The surface that this nanobody covers on the acyl carrier protein from Xanthocytophaga is made up of helices and the loops between them, and it mixes hydrophobic side chains with glutamates. Every structure and every effect on binding described here is computed by a prediction model, and none is measured.

Target sequence: MSQILQQLREILKEHFLIQSSVVQPSKTFESDLGMSSLEFTELVVYLEDTYNIQLSDMDLSRVRNVRDLIWCVEQTVK

Starting nanobody: QVQLQESGGGLVQAGGSLRLSCAKSGRPVSLSAMGWFRQAPGKEREFVAAIRLSRDITNYADSVKGRFTILRDKGMNTAYLQMNSLEPEDTAVYYCAARPPSTKGRPGEVFWGQGTQVTVSS

The predicted pose of the binder on its target:
Amino acid sequence: MSQILQQLREILKEHFLIQSSVVQPSKTFESDLGMSSLEFTELVVYLEDTYNIQLSDMDLSRVRNVRDLIWCVEQTVK
Amino acid sequence: QVQLQESGGGLVQAGGSLRLSCAKSGRPVSLSAMGWFRQAPGKEREFVAAIRLSRDITNYADSVKGRFTILRDKGMNTAYLQMNSLEPEDTAVYYCAARPPSTKGRPGEVFWGQGTQVTVSS
């Protein structure tokens, strides 16, 4: 489990009121975590600021679950 | 500005129950989520429970699952935390938190209450 997962859990807890333990790689942002598309966009802004990166709309359109987002951040950081 | 006021705290014996309330006042702002955090002396503030208001999705810290229940009224001016089977380790100041709906392209601000003391004696 990556350092990105730990950072994602902190952001979701502090800014979205989502408990860290429910944030697991297979969980979907919409169905499992109850996030709207606008909330997801907001989360992406937090991650982009944290890692000083930009995530493309094309890459983000393929993100459904926590694992997908972590992978996108990992590939962009590298 | 949005104001959150907690109530219902106090002193209770281990095994007892309390119900905390959090009332929203001030500006008439809708909310996307409400929740509870707590802070014991010398410790970091920790998540307790939250409810996401669009579909009533609840989540709880592992340490309180099965003992605490987060509830809301349908008008969403008030959230409650029912705390059962209280333990001395639950002693803390409990803070209500609320989050407004997201707006496009801008992170939202979480609103916090002043806190209410819960003390559980052995």

Residues are numbered sequentially along each chain, not by an antibody scheme. In the starting model, the binder's Phe37, Phe47, Ala50 and Ala97 surround target Leu17, while CDR2 lies by target Gly34 and CDR3 reaches the helix carrying target Glu39 and Glu42. Each step makes one or more swaps in the current lead, the best binder design so far, and is compared with it.

The first step is p.Arg55Gln, at a CDR2 arginine that hydrogen-bonds to the backbone of target Glu30. The variant ranks about the same, and the starting design remains the current lead. Gln55 rests against target Gly34 instead, which suggests that the original bond is dispensable.

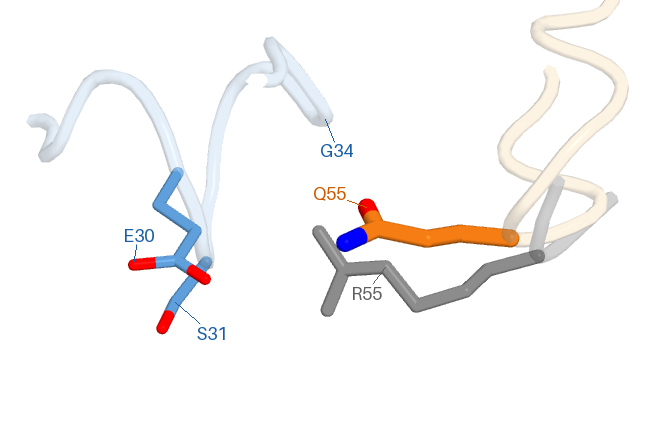
The p.Arg55Gln swap beside target Glu30, Ser31 and Gly34, with the old side chain gray, the new one orange and target residues blue. Throughout, dashed lines are the polar contacts of just the one model drawn; a bond that most other predictions lack is treated as absent in the text.

Next, p.Arg99Glu/p.Pro107Asp alters CDR3. Arg99 forms salt bridges with target Glu39 and Glu42, bonds to the His15 backbone and lies against Phe16, while Pro107 touches target Glu42, Val45 and Tyr46. The variant is expected to be a weaker binder and is dropped. The model cannot place it with confidence. Adding carboxylates beside the target's glutamates probably causes repulsion, although neither swap can be blamed separately.

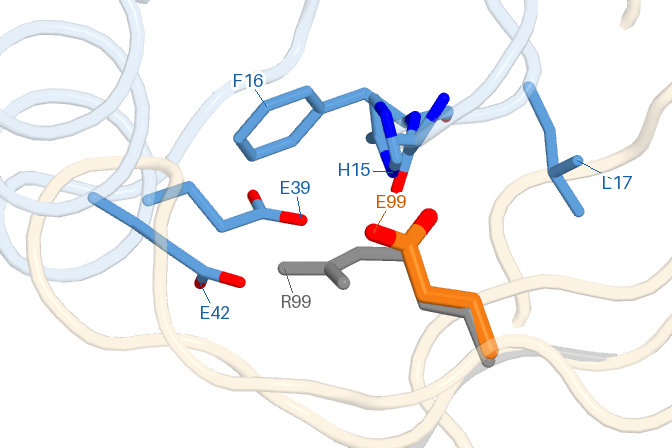
The p.Arg99Glu swap, overlaid on the earlier pose, near target His15, Phe16, Glu39 and Glu42.

In CDR2, p.Asn59Ser shortens a residue that rests on target Gln19 and hydrogen-bonds to its backbone. Predicted binding is essentially unchanged, so the current lead stands. Ser59 only grazes Gln19, and the binder's Phe47 loses contact with target Leu17, apparently at little cost.

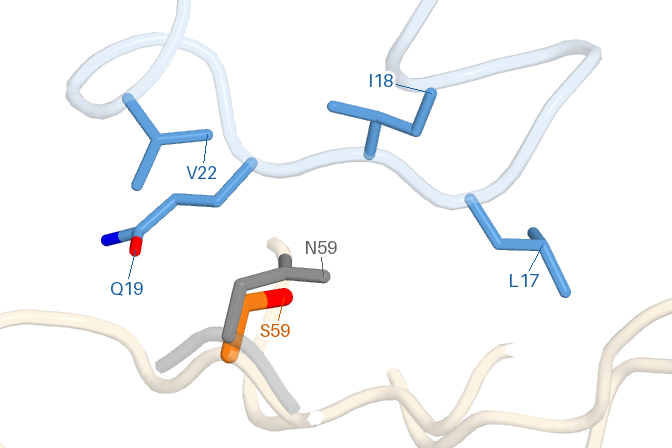
The p.Asn59Ser swap with target Leu17, Ile18, Gln19 and Val22.

The swap p.Arg106Tyr replaces a CDR3 residue that just brushes target Glu42. The result is equivalent by the score and is not kept. Tyr106 is equally peripheral, so the charge at this position seems to contribute little.

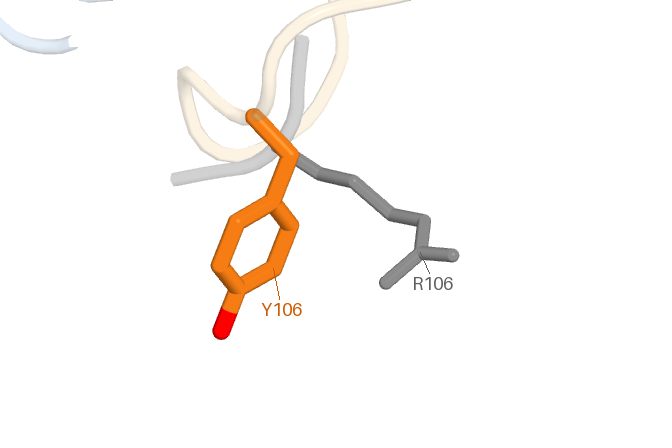
The p.Arg106Tyr swap, with no target residue near enough to draw.

The following step, p.Arg52Tyr, changes a CDR2 arginine that forms a salt bridge with target Glu39, hydrogen-bonds to the backbones of Phe16 and Gly34, and lies against Ile18 and Gly34. This is predicted to weaken binding and is discarded. No reliable binding geometry emerges. Tyrosine offers bulk and a hydroxyl, but it likely cannot replace a guanidinium group that neutralizes an acid while donating to backbone carbonyls.

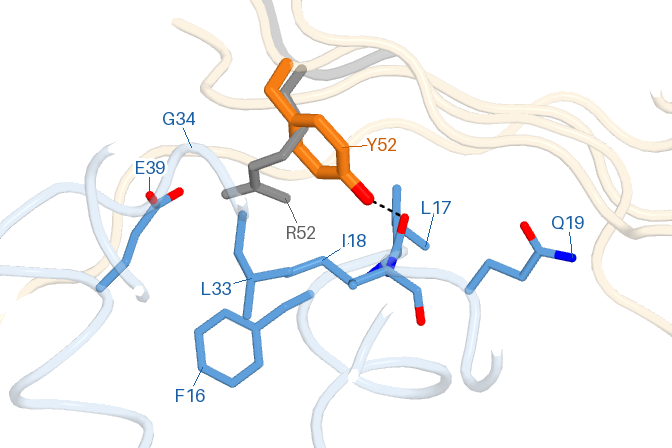
The p.Arg52Tyr swap among target Phe16, Ile18, Gly34 and Glu39.

With p.Ser102Asn/p.Arg106Gly, the step returns to CDR3. Ser102 touches target Leu38 and hydrogen-bonds to Glu42, which the binder's Arg106 hardly reaches. The variant ranks level with the current lead, which is retained. Asn102 makes only glancing contact, and the binder's Pro107 and Gly108 lose their hold on Glu42. New hydrogen bonds, from the Gly106 backbone to target Tyr46 and from binder Ser32 to target Glu39, may offset those losses.

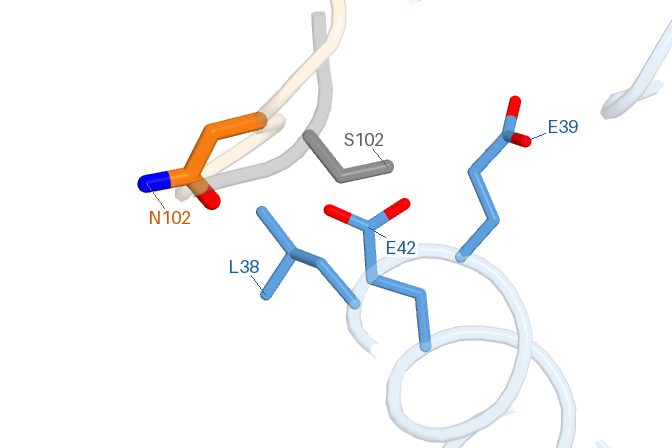
The p.Ser102Asn swap near target Leu38, Glu39 and Glu42.

The pair p.Ser32Asn/p.Arg52Lys changes a CDR1 serine at the edge of target Glu39, along with the arginine that links Glu39 to the target backbone. It is expected to reduce affinity and is set aside. The predicted placement is too uncertain to yield contacts. Lysine keeps the charge but lacks arginine's broad, planar array of donors, which may explain the result, though Asn32 could also contribute.

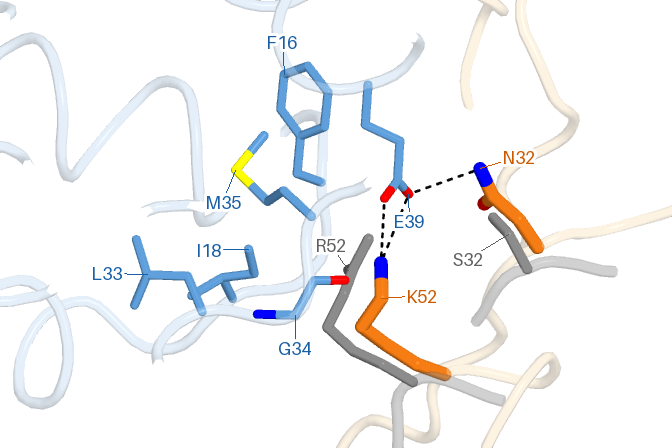
The p.Ser32Asn/p.Arg52Lys swaps with target Phe16, Ile18, Gly34 and Glu39.

At p.Gly35Asp, the original CDR1 glycine sits just within reach of target Leu17. The variant is inferior by the score, leaving the current lead in place. Its position on the target is unresolved. A carboxylate here would plausibly crowd the leucine and bury a charge in a nonpolar pocket.

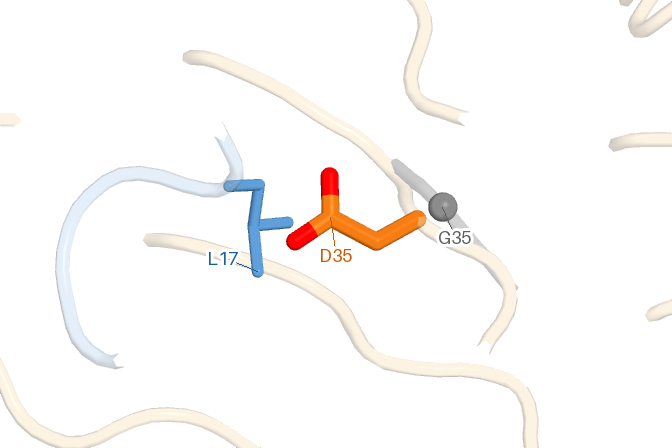
The p.Gly35Asp swap, overlaid on the earlier pose, beside target Leu17.

The step p.Arg52Thr/p.Val110Leu exchanges the arginine paired with target Glu39 and a CDR3 valine that lies against target His15. It ranks worse and is not adopted. The model finds no dependable pose. Threonine is probably too short to reach the arginine's partners, but the effect of Leu110 cannot be separated out.

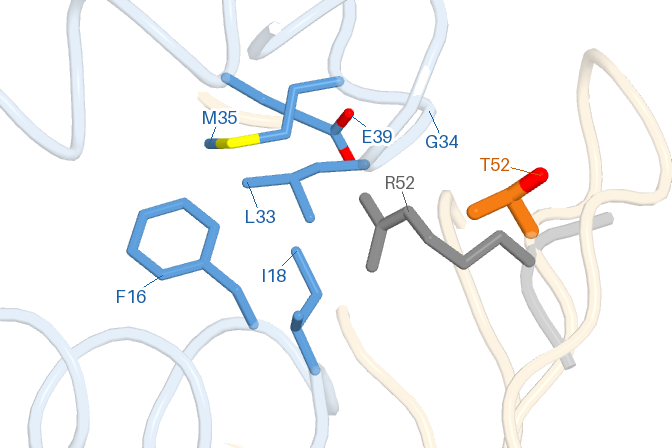
The p.Arg52Thr swap near target Phe16, Ile18, Gly34 and Glu39.

In p.Arg55Lys/p.Val110Pro, the old residues supply the hydrogen bond to the target's Glu30 backbone and the contact with its His15, respectively. Expected affinity stays about the same, as does the current lead. Lys55 scarcely meets Glu30, again suggesting that this bond is optional. Pro110 still rests on His15, so another compact nonpolar residue appears to serve there.

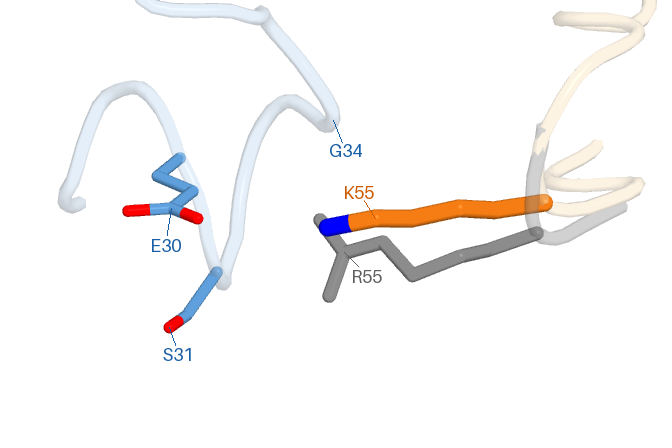
The p.Arg55Lys swap beside target Glu30, Ser31 and Gly34.

The swaps p.Ile57Met/p.Gly108Asn involve a CDR2 isoleucine that grazes target Gly34 and a CDR3 glycine whose backbone bonds to target Glu42. The variant is expected to be a stronger binder and becomes the current lead. Met57 settles against Gly34, while Asn108 only skims target Glu42 and Tyr46. A longer, flexible side chain may cover the exposed glycine backbone better, but the gain belongs to the pair.

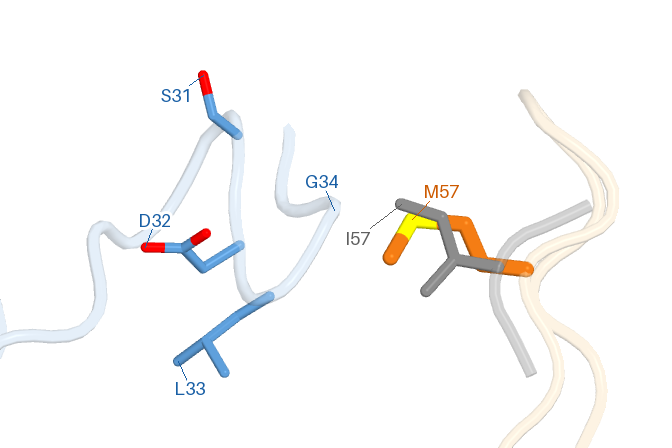
The p.Ile57Met swap with target Ser31, Asp32, Leu33 and Gly34.

Then p.Pro107Gly removes the CDR3 ring that lies across target Glu42, Val45 and Tyr46. The variant is comparable by the score and is not carried forward. Gly107 retains only a faint contact with Glu42, and the backbone of binder Tyr60 gains a hydrogen bond to target Gln19. The proline's packing therefore seems either modest in value or readily compensated.

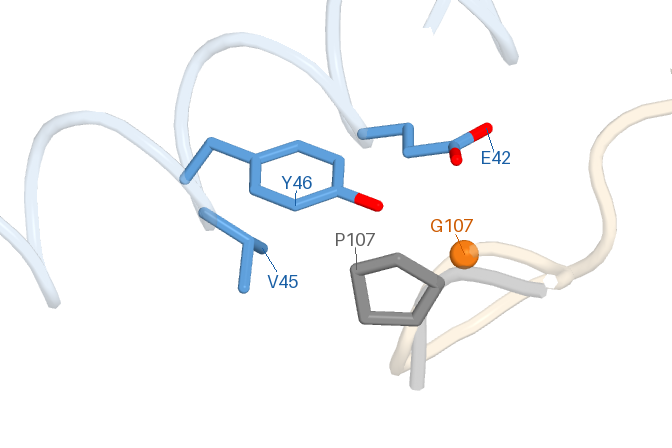
The p.Pro107Gly swap near target Glu42, Val45 and Tyr46.

The swap p.Pro101Ala affects a CDR3 proline with no consistent target contact. It is predicted to strengthen binding and joins the current lead. Ala101 also stays clear of the target, but the binder's Arg99 now touches target Leu17. Removing the ring may let the loop settle differently, although the contacts alone do not establish the cause.

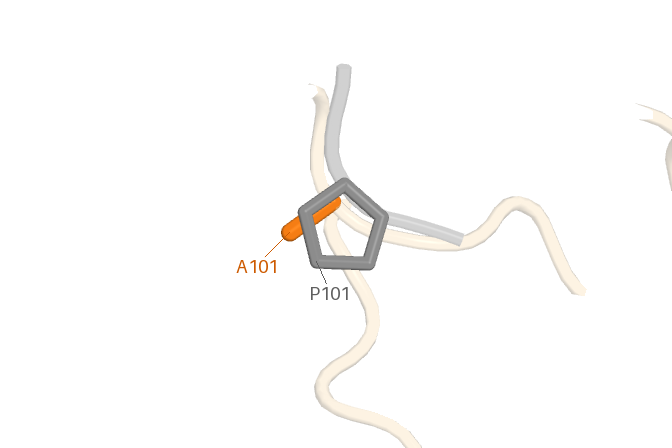
The p.Pro101Ala swap, with no target residue close enough to be shown.

In p.Ala50Val, a branched side chain replaces the CDR2 methyl group that meets target Leu17. The variant ranks far worse and is rejected. Val50 still touches Leu17, but binder Phe47 loses target Lys13 and Leu17, and binder Asn59 loses its bond to the target's Gln19 backbone. The pocket is probably already full, so the added bulk pushes neighboring contacts apart.

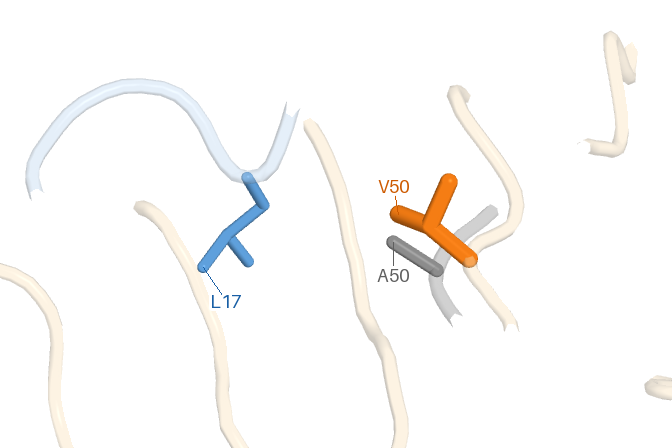
The p.Ala50Val swap beside target Leu17.

The step p.Gly105Tyr/p.Asn108Gly changes CDR3 residues that, in the current lead, both bond through their backbones to target Glu42, with Asn108 also bonding to target Tyr46. The combination is expected to enhance affinity and becomes the current lead. Tyr105 has no stable target contact, while the restored Gly108 makes backbone bonds to target His15 and Glu42. Binder Arg52 regains its packing against target Gly34, whereas Met57 leaves target Leu33 and Ser102 leaves target Leu38 and Glu42. A reseated loop could account for the gain, but neither swap is tested alone.

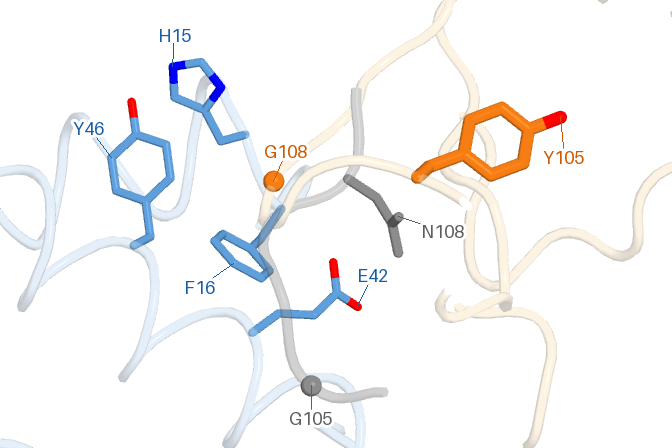
The p.Gly105Tyr/p.Asn108Gly swaps, with the old binder overlaid on the new pose, near target His15, Phe16, Glu42 and Tyr46.

The pair p.Ser32Tyr/p.Arg52Ile replaces the serine that brushes target Glu39 and the arginine that binds Glu39 and the nearby target backbone. This variant is inferior by the score and is not kept. Tyr32 spreads over target Phe16, Gly34, Met35 and Glu39 and bonds to the Leu33 backbone, while Ile52 makes only marginal contacts. Other contacts shift too, including the loss of a salt bridge between binder Arg45 and target Glu14. The new aromatic packing apparently cannot make up for the lost polar interactions.

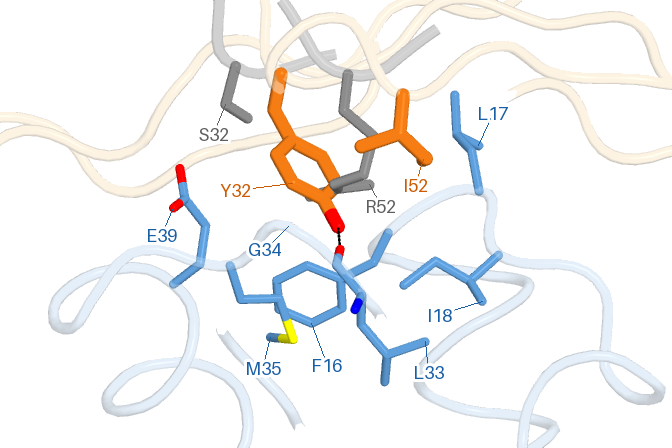
The p.Ser32Tyr/p.Arg52Ile swaps among target Phe16, Leu33, Gly34, Met35 and Glu39.

With p.Arg52Asn/p.Arg99Trp, neutral residues replace the arginines that both pair with target Glu39 and bond to the backbone around target Phe16, Arg99 also pairing with Glu42. The variant is expected to be a much weaker binder and is dropped. It has no trustworthy modelled pose. The target's glutamates likely lose their main countercharges, and the bulky tryptophan may add a clash.

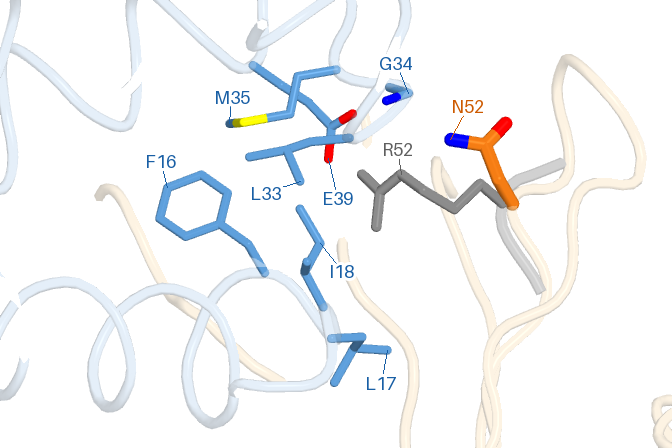
The p.Arg52Asn swap, overlaid on the earlier pose, near target Phe16, Ile18, Gly34 and Glu39.

The best design overall is p.Ile57Met/p.Pro101Ala/p.Gly105Tyr, with position 108 back at its original glycine. It ranks far better than the starting nanobody, and its predicted interface is moderately confident.

Final nanobody: QVQLQESGGGLVQAGGSLRLSCAKSGRPVSLSAMGWFRQAPGKEREFVAAIRLSRDMTNYADSVKGRFTILRDKGMNTAYLQMNSLEPEDTAVYYCAARPASTKYRPGEVFWGQGTQVTVSS

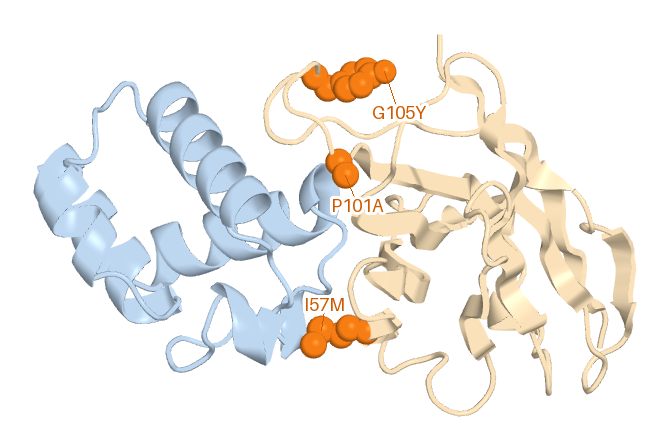
The final complex, with the target pale blue, the binder pale orange and side chains that differ from the start shown as orange spheres.

Against this target, the predictions favor a binder that encloses the target's Leu17 and meets its Glu39 and Glu42 with arginines. Binder Phe37, Phe47, Ala50 and Ala97 provide the nonpolar enclosure, which appears to need small residues at positions 35 and 50. Arg52 supplies both charge and backbone hydrogen bonds, and every variant lacking it ranks worse. Arg99 seems to play a similar role, although it is only ever changed alongside another residue.

Around this core, the predictions favor Ala101 and, as parts of paired swaps, Met57 against target Gly34 and Tyr105 with Gly108. Binder positions 55, 59, 102, 106, 107 and 110 each tolerate at least one alternative. The changes to avoid, by the same predictions, are replacing Arg52, introducing acids opposite the target's glutamates, and adding bulk or charge to the pocket that holds its Leu17.